Researcher: The binder covers a surface of strands and loops, mixing hydrophobic and charged side chains, on a lipocalin-like domain-containing protein from Flavobacteriaceae. It is a nanobody, and both chains are numbered sequentially.

Target: MKHIITISIIILTSCVGLKNVSNELAGKWECYHKELEDGTTKSTDLFSGEEFEYSCDGLIIELKSDFTGSESIGGITFEYKKNDSILNLGNRNYVIEKLTKTELVIRDYDSDGTNLSNFRQKFKKIE

Starting nanobody: QVQLVESGGGLVQAGDSLRLSCAASGLDSYHPEMGWFRQAPGREREFVASILLNGTKYYGTDSVKGRFAISRDNAKNTMYLQMNSLKPEDTAVYYCAALAESIADPEKLYWGQGTQVTVSS

A model of the two together, with the target as the first chain:
Amino acid sequence: MKHIITISIIILTSCVGLKNVSNELAGKWECYHKELEDGTTKSTDLFSGEEFEYSCDGLIIELKSDFTGSESIGGITFEYKKNDSILNLGNRNYVIEKLTKTELVIRDYDSDGTNLSNFRQKFKKIE
Amino acid sequence: QVQLVESGGGLVQAGDSLRLSCAASGLDSYHPEMGWFRQAPGREREFVASILLNGTKYYGTDSVKGRFAISRDNAKNTMYLQMNSLKPEDTAVYYCAALAESIADPEKLYWGQGTQVTVSS
Repeated sequence: MKHIITISIIILTSCVGLKNVSNELAGKWECYHKELEDGTTKSTDLFSGEEFEYSCDGLIIELKSDFTGSESIGGITFEYKKNDSILNLGNRNYVIEKLTKTELVIRDYDSDGTNLSNFRQKFKKIE
Repeated sequence: QVQLVESGGGLVQAGDSLRLSCAASGLDSYHPEMGWFRQAPGREREFVASILLNGTKYYGTDSVKGRFAISRDNAKNTMYLQMNSLKPEDTAVYYCAALAESIADPEKLYWGQGTQVTVSS
């Protein structure tokens, strides 16, 4: 009687060759909430002294799979990079507090202490 | 690099008019609030007027409201302060300021170097 030895070949495939498979950041994102990092939503305008609520002002950002991005207000373009939970958009650093297929929450990461204010901004993916 | 440069100051008599200009470079014209502040000798810097990108305007006190008019030309990245019926108490250094933020640039407050306005009786 001959023993049949079954050799199972496990082929591990890397997603490195595949276009946009793991880039959850790629897409268009609409801001729906803005607050100070401590959760404060109302403030006093620095110039006029008028009370106001923080607003997204209709902000939409596009993050492309080629690591470039743009924003709807002003037509500003930038490069972006993600390293673990740190997201750099142009000259601004963030901590990613939440990233799903449909939601992005980022908070200013002010490592040099030069920001006037630090915010949390919440986005939903559109379309 | 954001830079703000004031001009148009000088020595005038009470009742005269002056127009201050603030030329901005490096600002995103869709984001910034821009404004004028002034500082008289021995006093704290005080708010004079500000203008949003959409043209909404604010004035600091009733004494300047109706005499001063803020405006901006977004195509030239320039803000103006028309000062009419000037009084000796308007004597101060006038500073241009901008508060600017974008998704790619953190919120910061920028100041010009100032322009002297002197109103003699």

Modeller: All the structures and binding effects here are computed, not measured. Each step builds on the best design so far and is compared with it.

Researcher: Take A to I at position 98 and K to L at position 108, in the nanobody's CDR3 loop. A98 grazes target F47, and K108 hydrogen-bonds to target T114. Tighter or looser binding?

Modeller: Much looser, by prediction. The nanobody shifts: I98 has no stable contact, L108 meets target I76, and binder E33 and F37 leave target F47. Disturbing that hydrophobic contact may explain the loss.

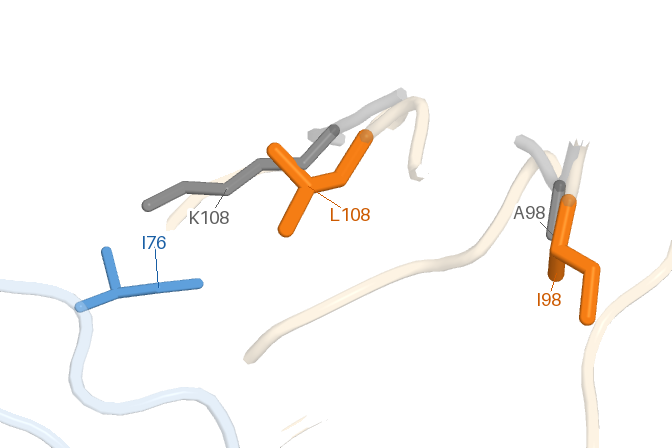
K108L and A98I near target I76, with the old binder laid onto the new pose, old side chains gray, new ones orange and target residues blue. Only one of the repeated predictions is pictured each time, with dashes for its possible hydrogen bonds; some don't hold up in repeat predictions, and the text doesn't count them.

Researcher: In CDR1, E33 rests against target F47, close to the like charge of target D45. Would you expect E to S at position 33 to destabilise the complex?

Modeller: Yes, the complex is likely destabilised. S33 still touches target F47 and hydrogen-bonds to D45, which looks favorable, so the contacts don't explain the result.

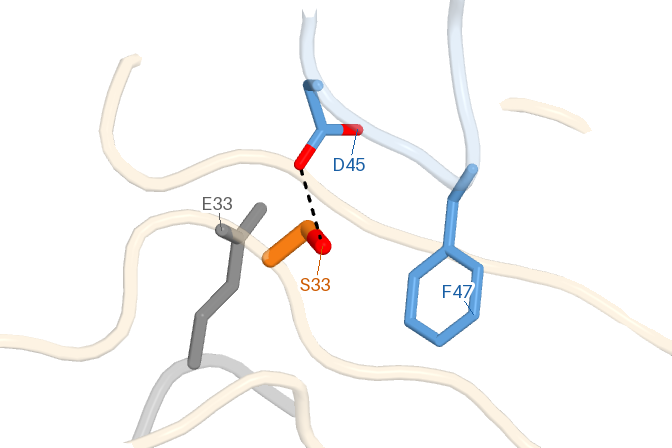
E33S with target D45 and F47.

Researcher: Binder D28 skims target G74, while E101 forms salt bridges with target K34 and R92 and touches F119. Briefly: D to L at position 28, E to R at position 101, and binding?

Modeller: The pair is predicted to impair it. L28 reaches target N91, but R101 puts a positive charge near target K34, and binder E107 loses its hydrogen bond to target S117. Trading attraction for repulsion is the likeliest cause.

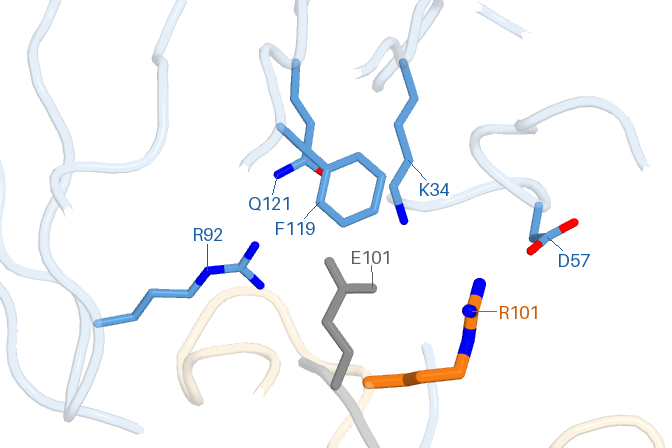
E101R with target K34, R92 and F119.

Researcher: Now S to E at position 102, I to L at 103, K to L at 108 and L to Y at 109. S102 has a backbone hydrogen bond with target R92, and I103 nestles among target I61, E71, F78 and L89. K108 bonds to target T114, and L109 lies on target L46 and F47. Tighter or looser?

Modeller: Predicted to be far looser, with no reliable placement of the nanobody. Several CDR3 contacts are altered together, so no one mutation can be blamed.

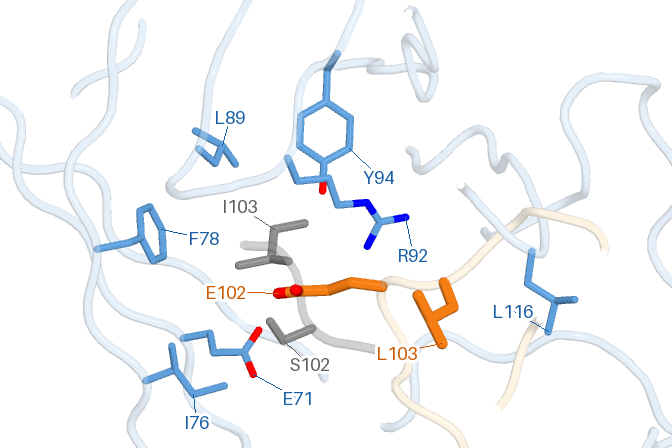
I103L and S102E laid onto the earlier design's pose, with target E71, F78, L89 and R92.

Researcher: Would D to Q at position 28 and E to D at position 101 destabilise the complex? The old residues brush target G74 and pair with target K34 and R92, respectively.

Modeller: No, its stability likely stays about the same, so we keep the starting design. Q28 just reaches target I76. D101 gives up packing but retains both salt bridges, suggesting that charge matters more than length there.

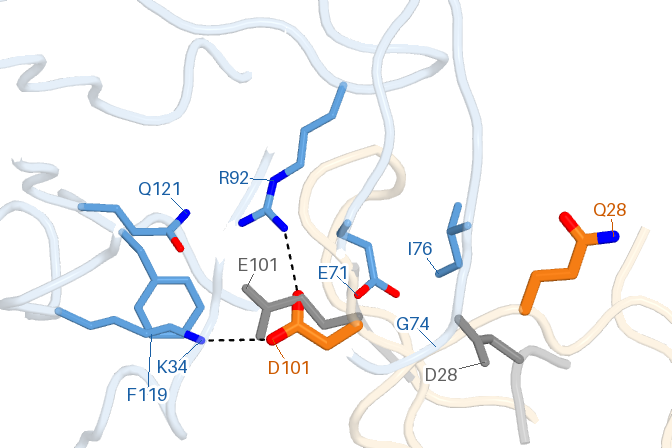
E101D and D28Q with target K34, I76 and R92.

Researcher: Besides its packing, binder I103 makes backbone hydrogen bonds with target E71 and Y94. Briefly: I to R at position 103 and binding?

Modeller: It badly impairs predicted binding, and no dependable pose emerges. A long, charged side chain probably fits poorly in this largely hydrophobic pocket, even with target E71 nearby.

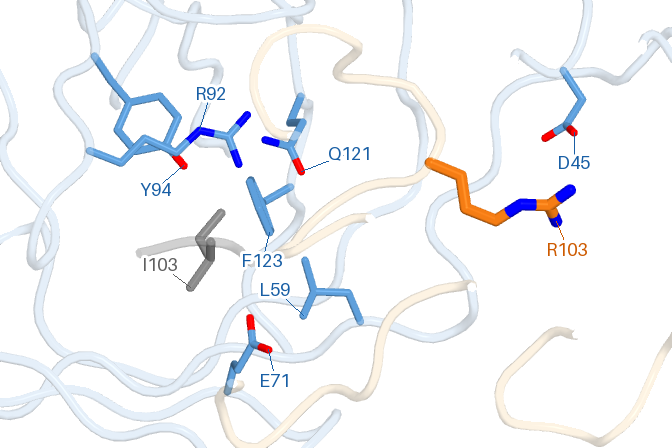
I103R laid onto the earlier design's pose, with target L59, E71, R92 and Y94.

Researcher: Next come A to L at position 104 and P to G at position 106. A104 touches target F78 and pairs its backbone with target N91 and R92, on which side P106 also leans, against R92 and N115. Tighter or looser?

Modeller: Tighter in the prediction, and both mutations carry forward. L104 keeps the backbone bonds and spreads over target I76, F78 and L89, while binder I103 trades target F78 for L59. G106 makes little contact. Leucine plausibly fills hydrophobic space, though glycine's flexibility may also help.

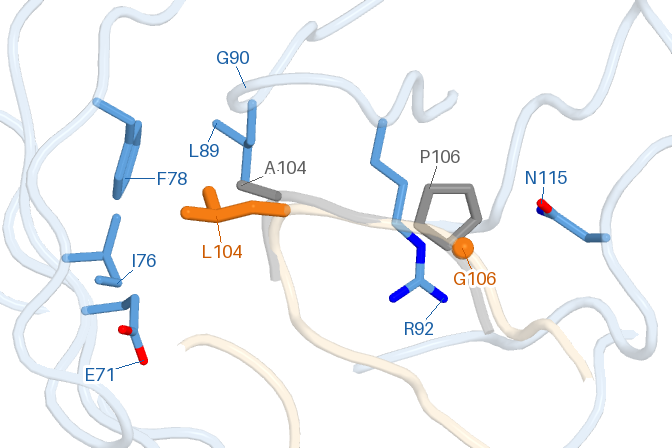
A104L and P106G with target I76, F78, L89, R92 and N115.

Researcher: Binder E33, beside target D45, and binder A97 both touch target F47. Would E to R at position 33 and A to M at position 97 destabilise the complex?

Modeller: Yes, it is likely less stable. R33 gains a salt bridge to target D45 and M97 still meets target F47, but binder S50 and L99 lose that ring. The larger side chains may crowd their neighbors away.

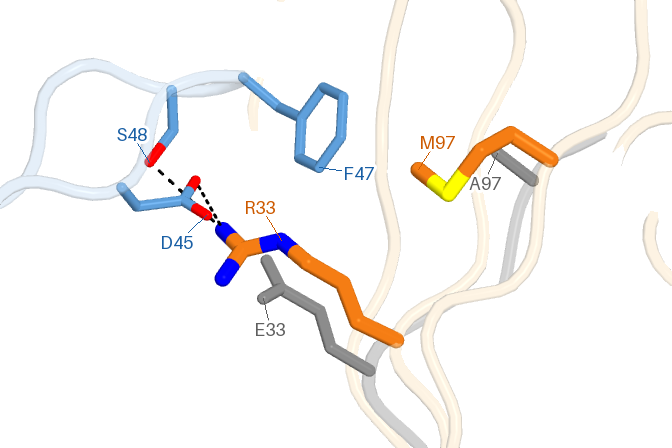
E33R and A97M with target D45, F47 and S48.

Researcher: Binder E107 lies against target L116 and F119, bonds backbone to backbone with L116, and hydrogen-bonds to S117. Briefly: E to I at position 107 and binding?

Modeller: A severe impairment is predicted. I107 keeps the packing but none of those hydrogen bonds, and neighboring K108 loses target T114 and N115. Glutamate's polar network seems to secure this end of CDR3.

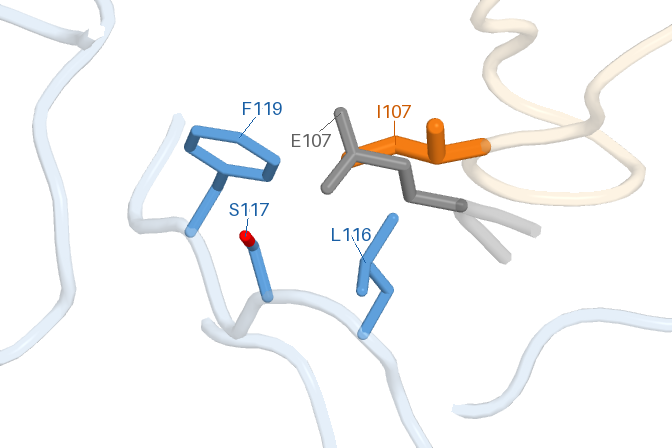
E107I with target L116, S117 and F119.

Researcher: In CDR2, Y58 sits against target S48 and E50. Tighter or looser after Y to S at position 58?

Modeller: Tighter, as modelled, so S58 joins the best design so far. It only grazes those residues, and the contacts offer no clear reason. Perhaps a small polar group suits this polar edge better than a bulky ring.

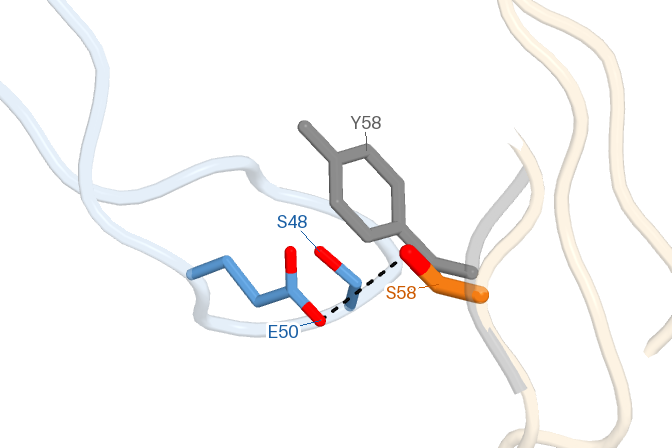
Y58S with target S48 and E50.

Researcher: Consider E to W at position 33, S to M at 50, E to K at 101 and I to F at 103. E33 and S50 touch target F47, E101 pairs with target K34 and R92, and I103 contacts target L59, I61, E71 and L89. Would these destabilise the complex?

Modeller: Yes, probably greatly, and the pose is too uncertain to read contacts from. Added bulk and a reversed charge are both plausible causes, but they can't be separated.

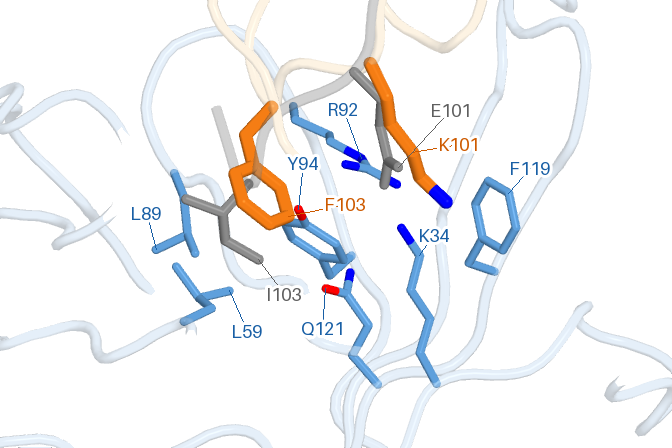
I103F and E101K laid onto the earlier design's pose, with target K34, L59, L89 and R92.

Researcher: Now Y to A at position 30, L to K at 52, L to R at 53 and D to E at 105. Y30 hydrogen-bonds to target E71 and touches I73 and G74, neither leucine has a lasting contact, and D105 bonds to target N91. Briefly: the effect on binding?

Modeller: They are predicted to improve it, and all carry forward. K52 forms a salt bridge with target D45, and R53 with target D57. A30 and R53 touch target I73, while E105 keeps target N91 and has a backbone bond with R92. Pairing with the target's acids may drive the gain, but no mutation is isolated.

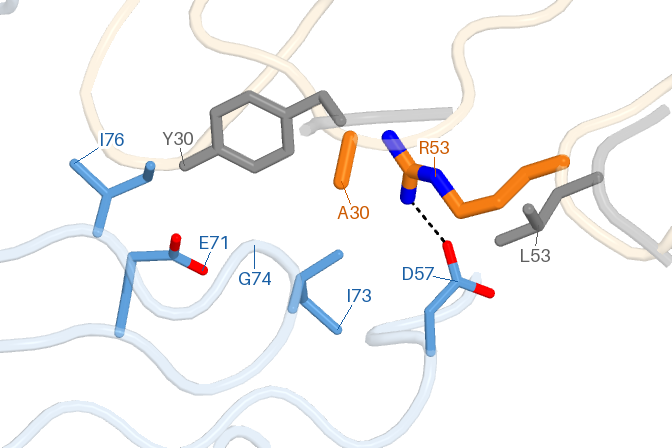
Y30A and L53R with target D57, E71 and I73.

Researcher: Binder D28 now brushes target I76 and N91, and A100 has no regular partner. Tighter or looser after D to T at position 28 and A to V at position 100?

Modeller: Neither, really, by prediction, so neither is kept. T28 skims target I76 and V100 finds no partner. Both positions seem peripheral.

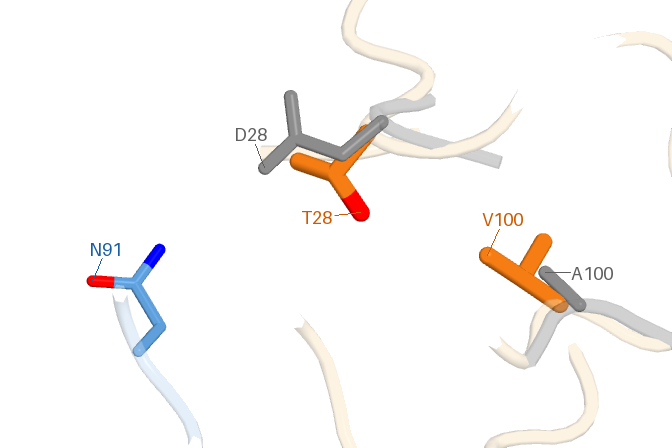
D28T and A100V with target N91.

Researcher: Take A to L at position 97, G to L at 106, E to F at 107 and L to V at 109. A97 and L109 touch target F47, G106 grazes target R92 and N115, and E107 bonds to target L116 and S117. Would these destabilise the complex?

Modeller: Yes, likely by a lot, with no trustworthy pose. Losing E107 could be enough, given the isoleucine result, though the others may contribute.

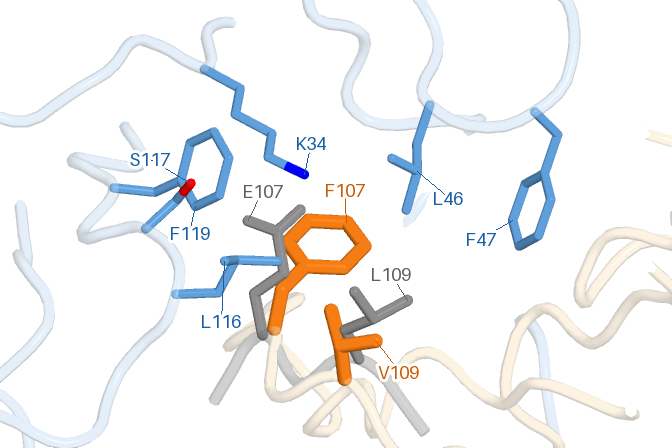
E107F and L109V with target L46, F47, L116 and S117.

Researcher: Briefly: D to T at position 28, H to I at position 31, and binding? D28 lightly touches target I76 and N91, and H31 now has no consistent contact.

Modeller: Essentially no predicted effect, and we keep neither. T28 again grazes target I76, and I31 engages nothing. A few packing contacts elsewhere slip, apparently at little cost.

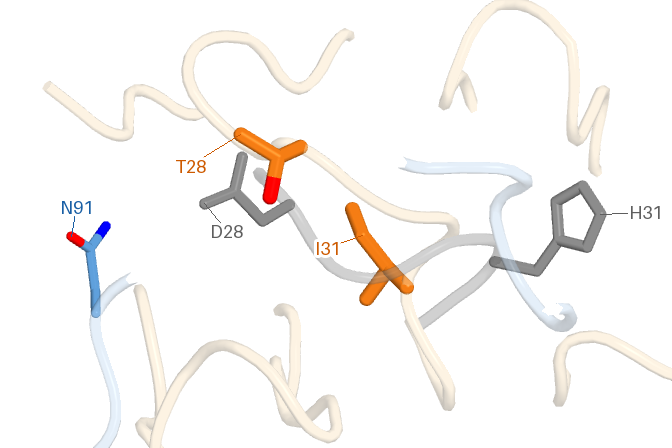
D28T and H31I with target N91.

Researcher: Tighter or looser with H to I at position 31 alone, again replacing that unengaged histidine?

Modeller: Neither, in the model, so H31 stays. Isoleucine finds no steady partner either, which probably leaves its hydrophobic surface nothing to offer.

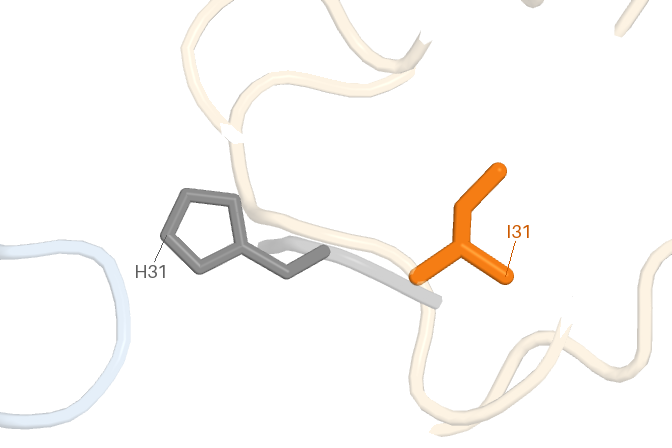
H31I, with no target residue close enough to be drawn.

Researcher: Binder S50 touches target F47. Would S to I at position 50 destabilise the complex?

Modeller: Yes, a large destabilisation is likely. I50 still touches that ring, but binder K52 switches its salt bridge from target D45 to E50. The branched side chain may be too big for the space, rearranging CDR2.

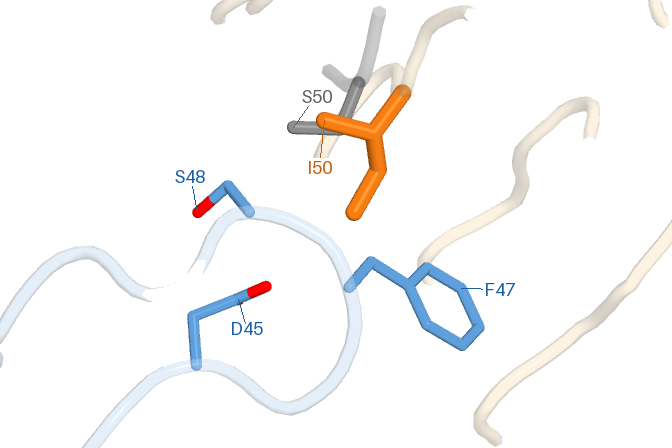
S50I with target D45, F47 and S48.

Researcher: Which design is best overall?

Modeller: The one carrying A30, K52, R53, S58, L104, E105 and G106. It is predicted to bind far better than the start, with a confidently modelled interface in which S58 hydrogen-bonds to target E50.

Final nanobody: QVQLVESGGGLVQAGDSLRLSCAASGLDSAHPEMGWFRQAPGREREFVASIKRNGTKSYGTDSVKGRFAISRDNAKNTMYLQMNSLKPEDTAVYYCAALAESILEGEKLYWGQGTQVTVSS

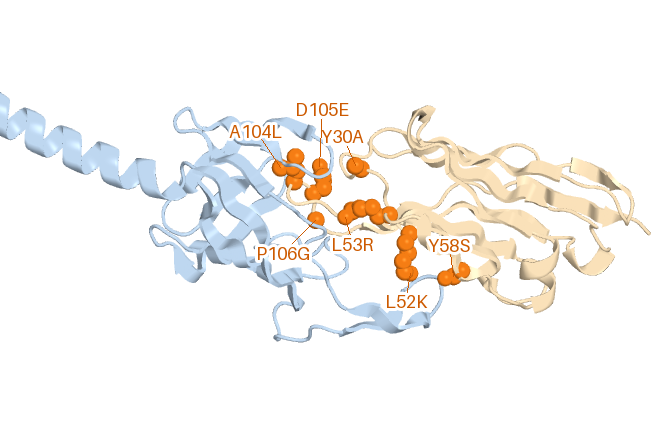
The whole final complex, with the target pale blue, the binder pale orange and side chains that differ from the start as orange spheres.

Researcher: What does this target want from a binder?

Modeller: The predictions favor aliphatic side chains at binder positions 103 and 104, covering target L59, I61, I76, F78 and L89, with backbone bonds to target N91, R92 and Y94. They favor an acid at 101 for target K34 and R92, and glutamate at 107 for target S117. Positive residues at 52 and 53 appear to suit target D45 and D57, and a small polar one suits 58.

Target F47 is cradled by binder E33, F37, F47, S50, A97, L99 and L109, an arrangement the predictions favor leaving intact. They argue against extra bulk there, especially at 50, against replacing E33 just to relieve its like charge, and against a positive charge at 101 or 103 or a hydrophobic residue at 107.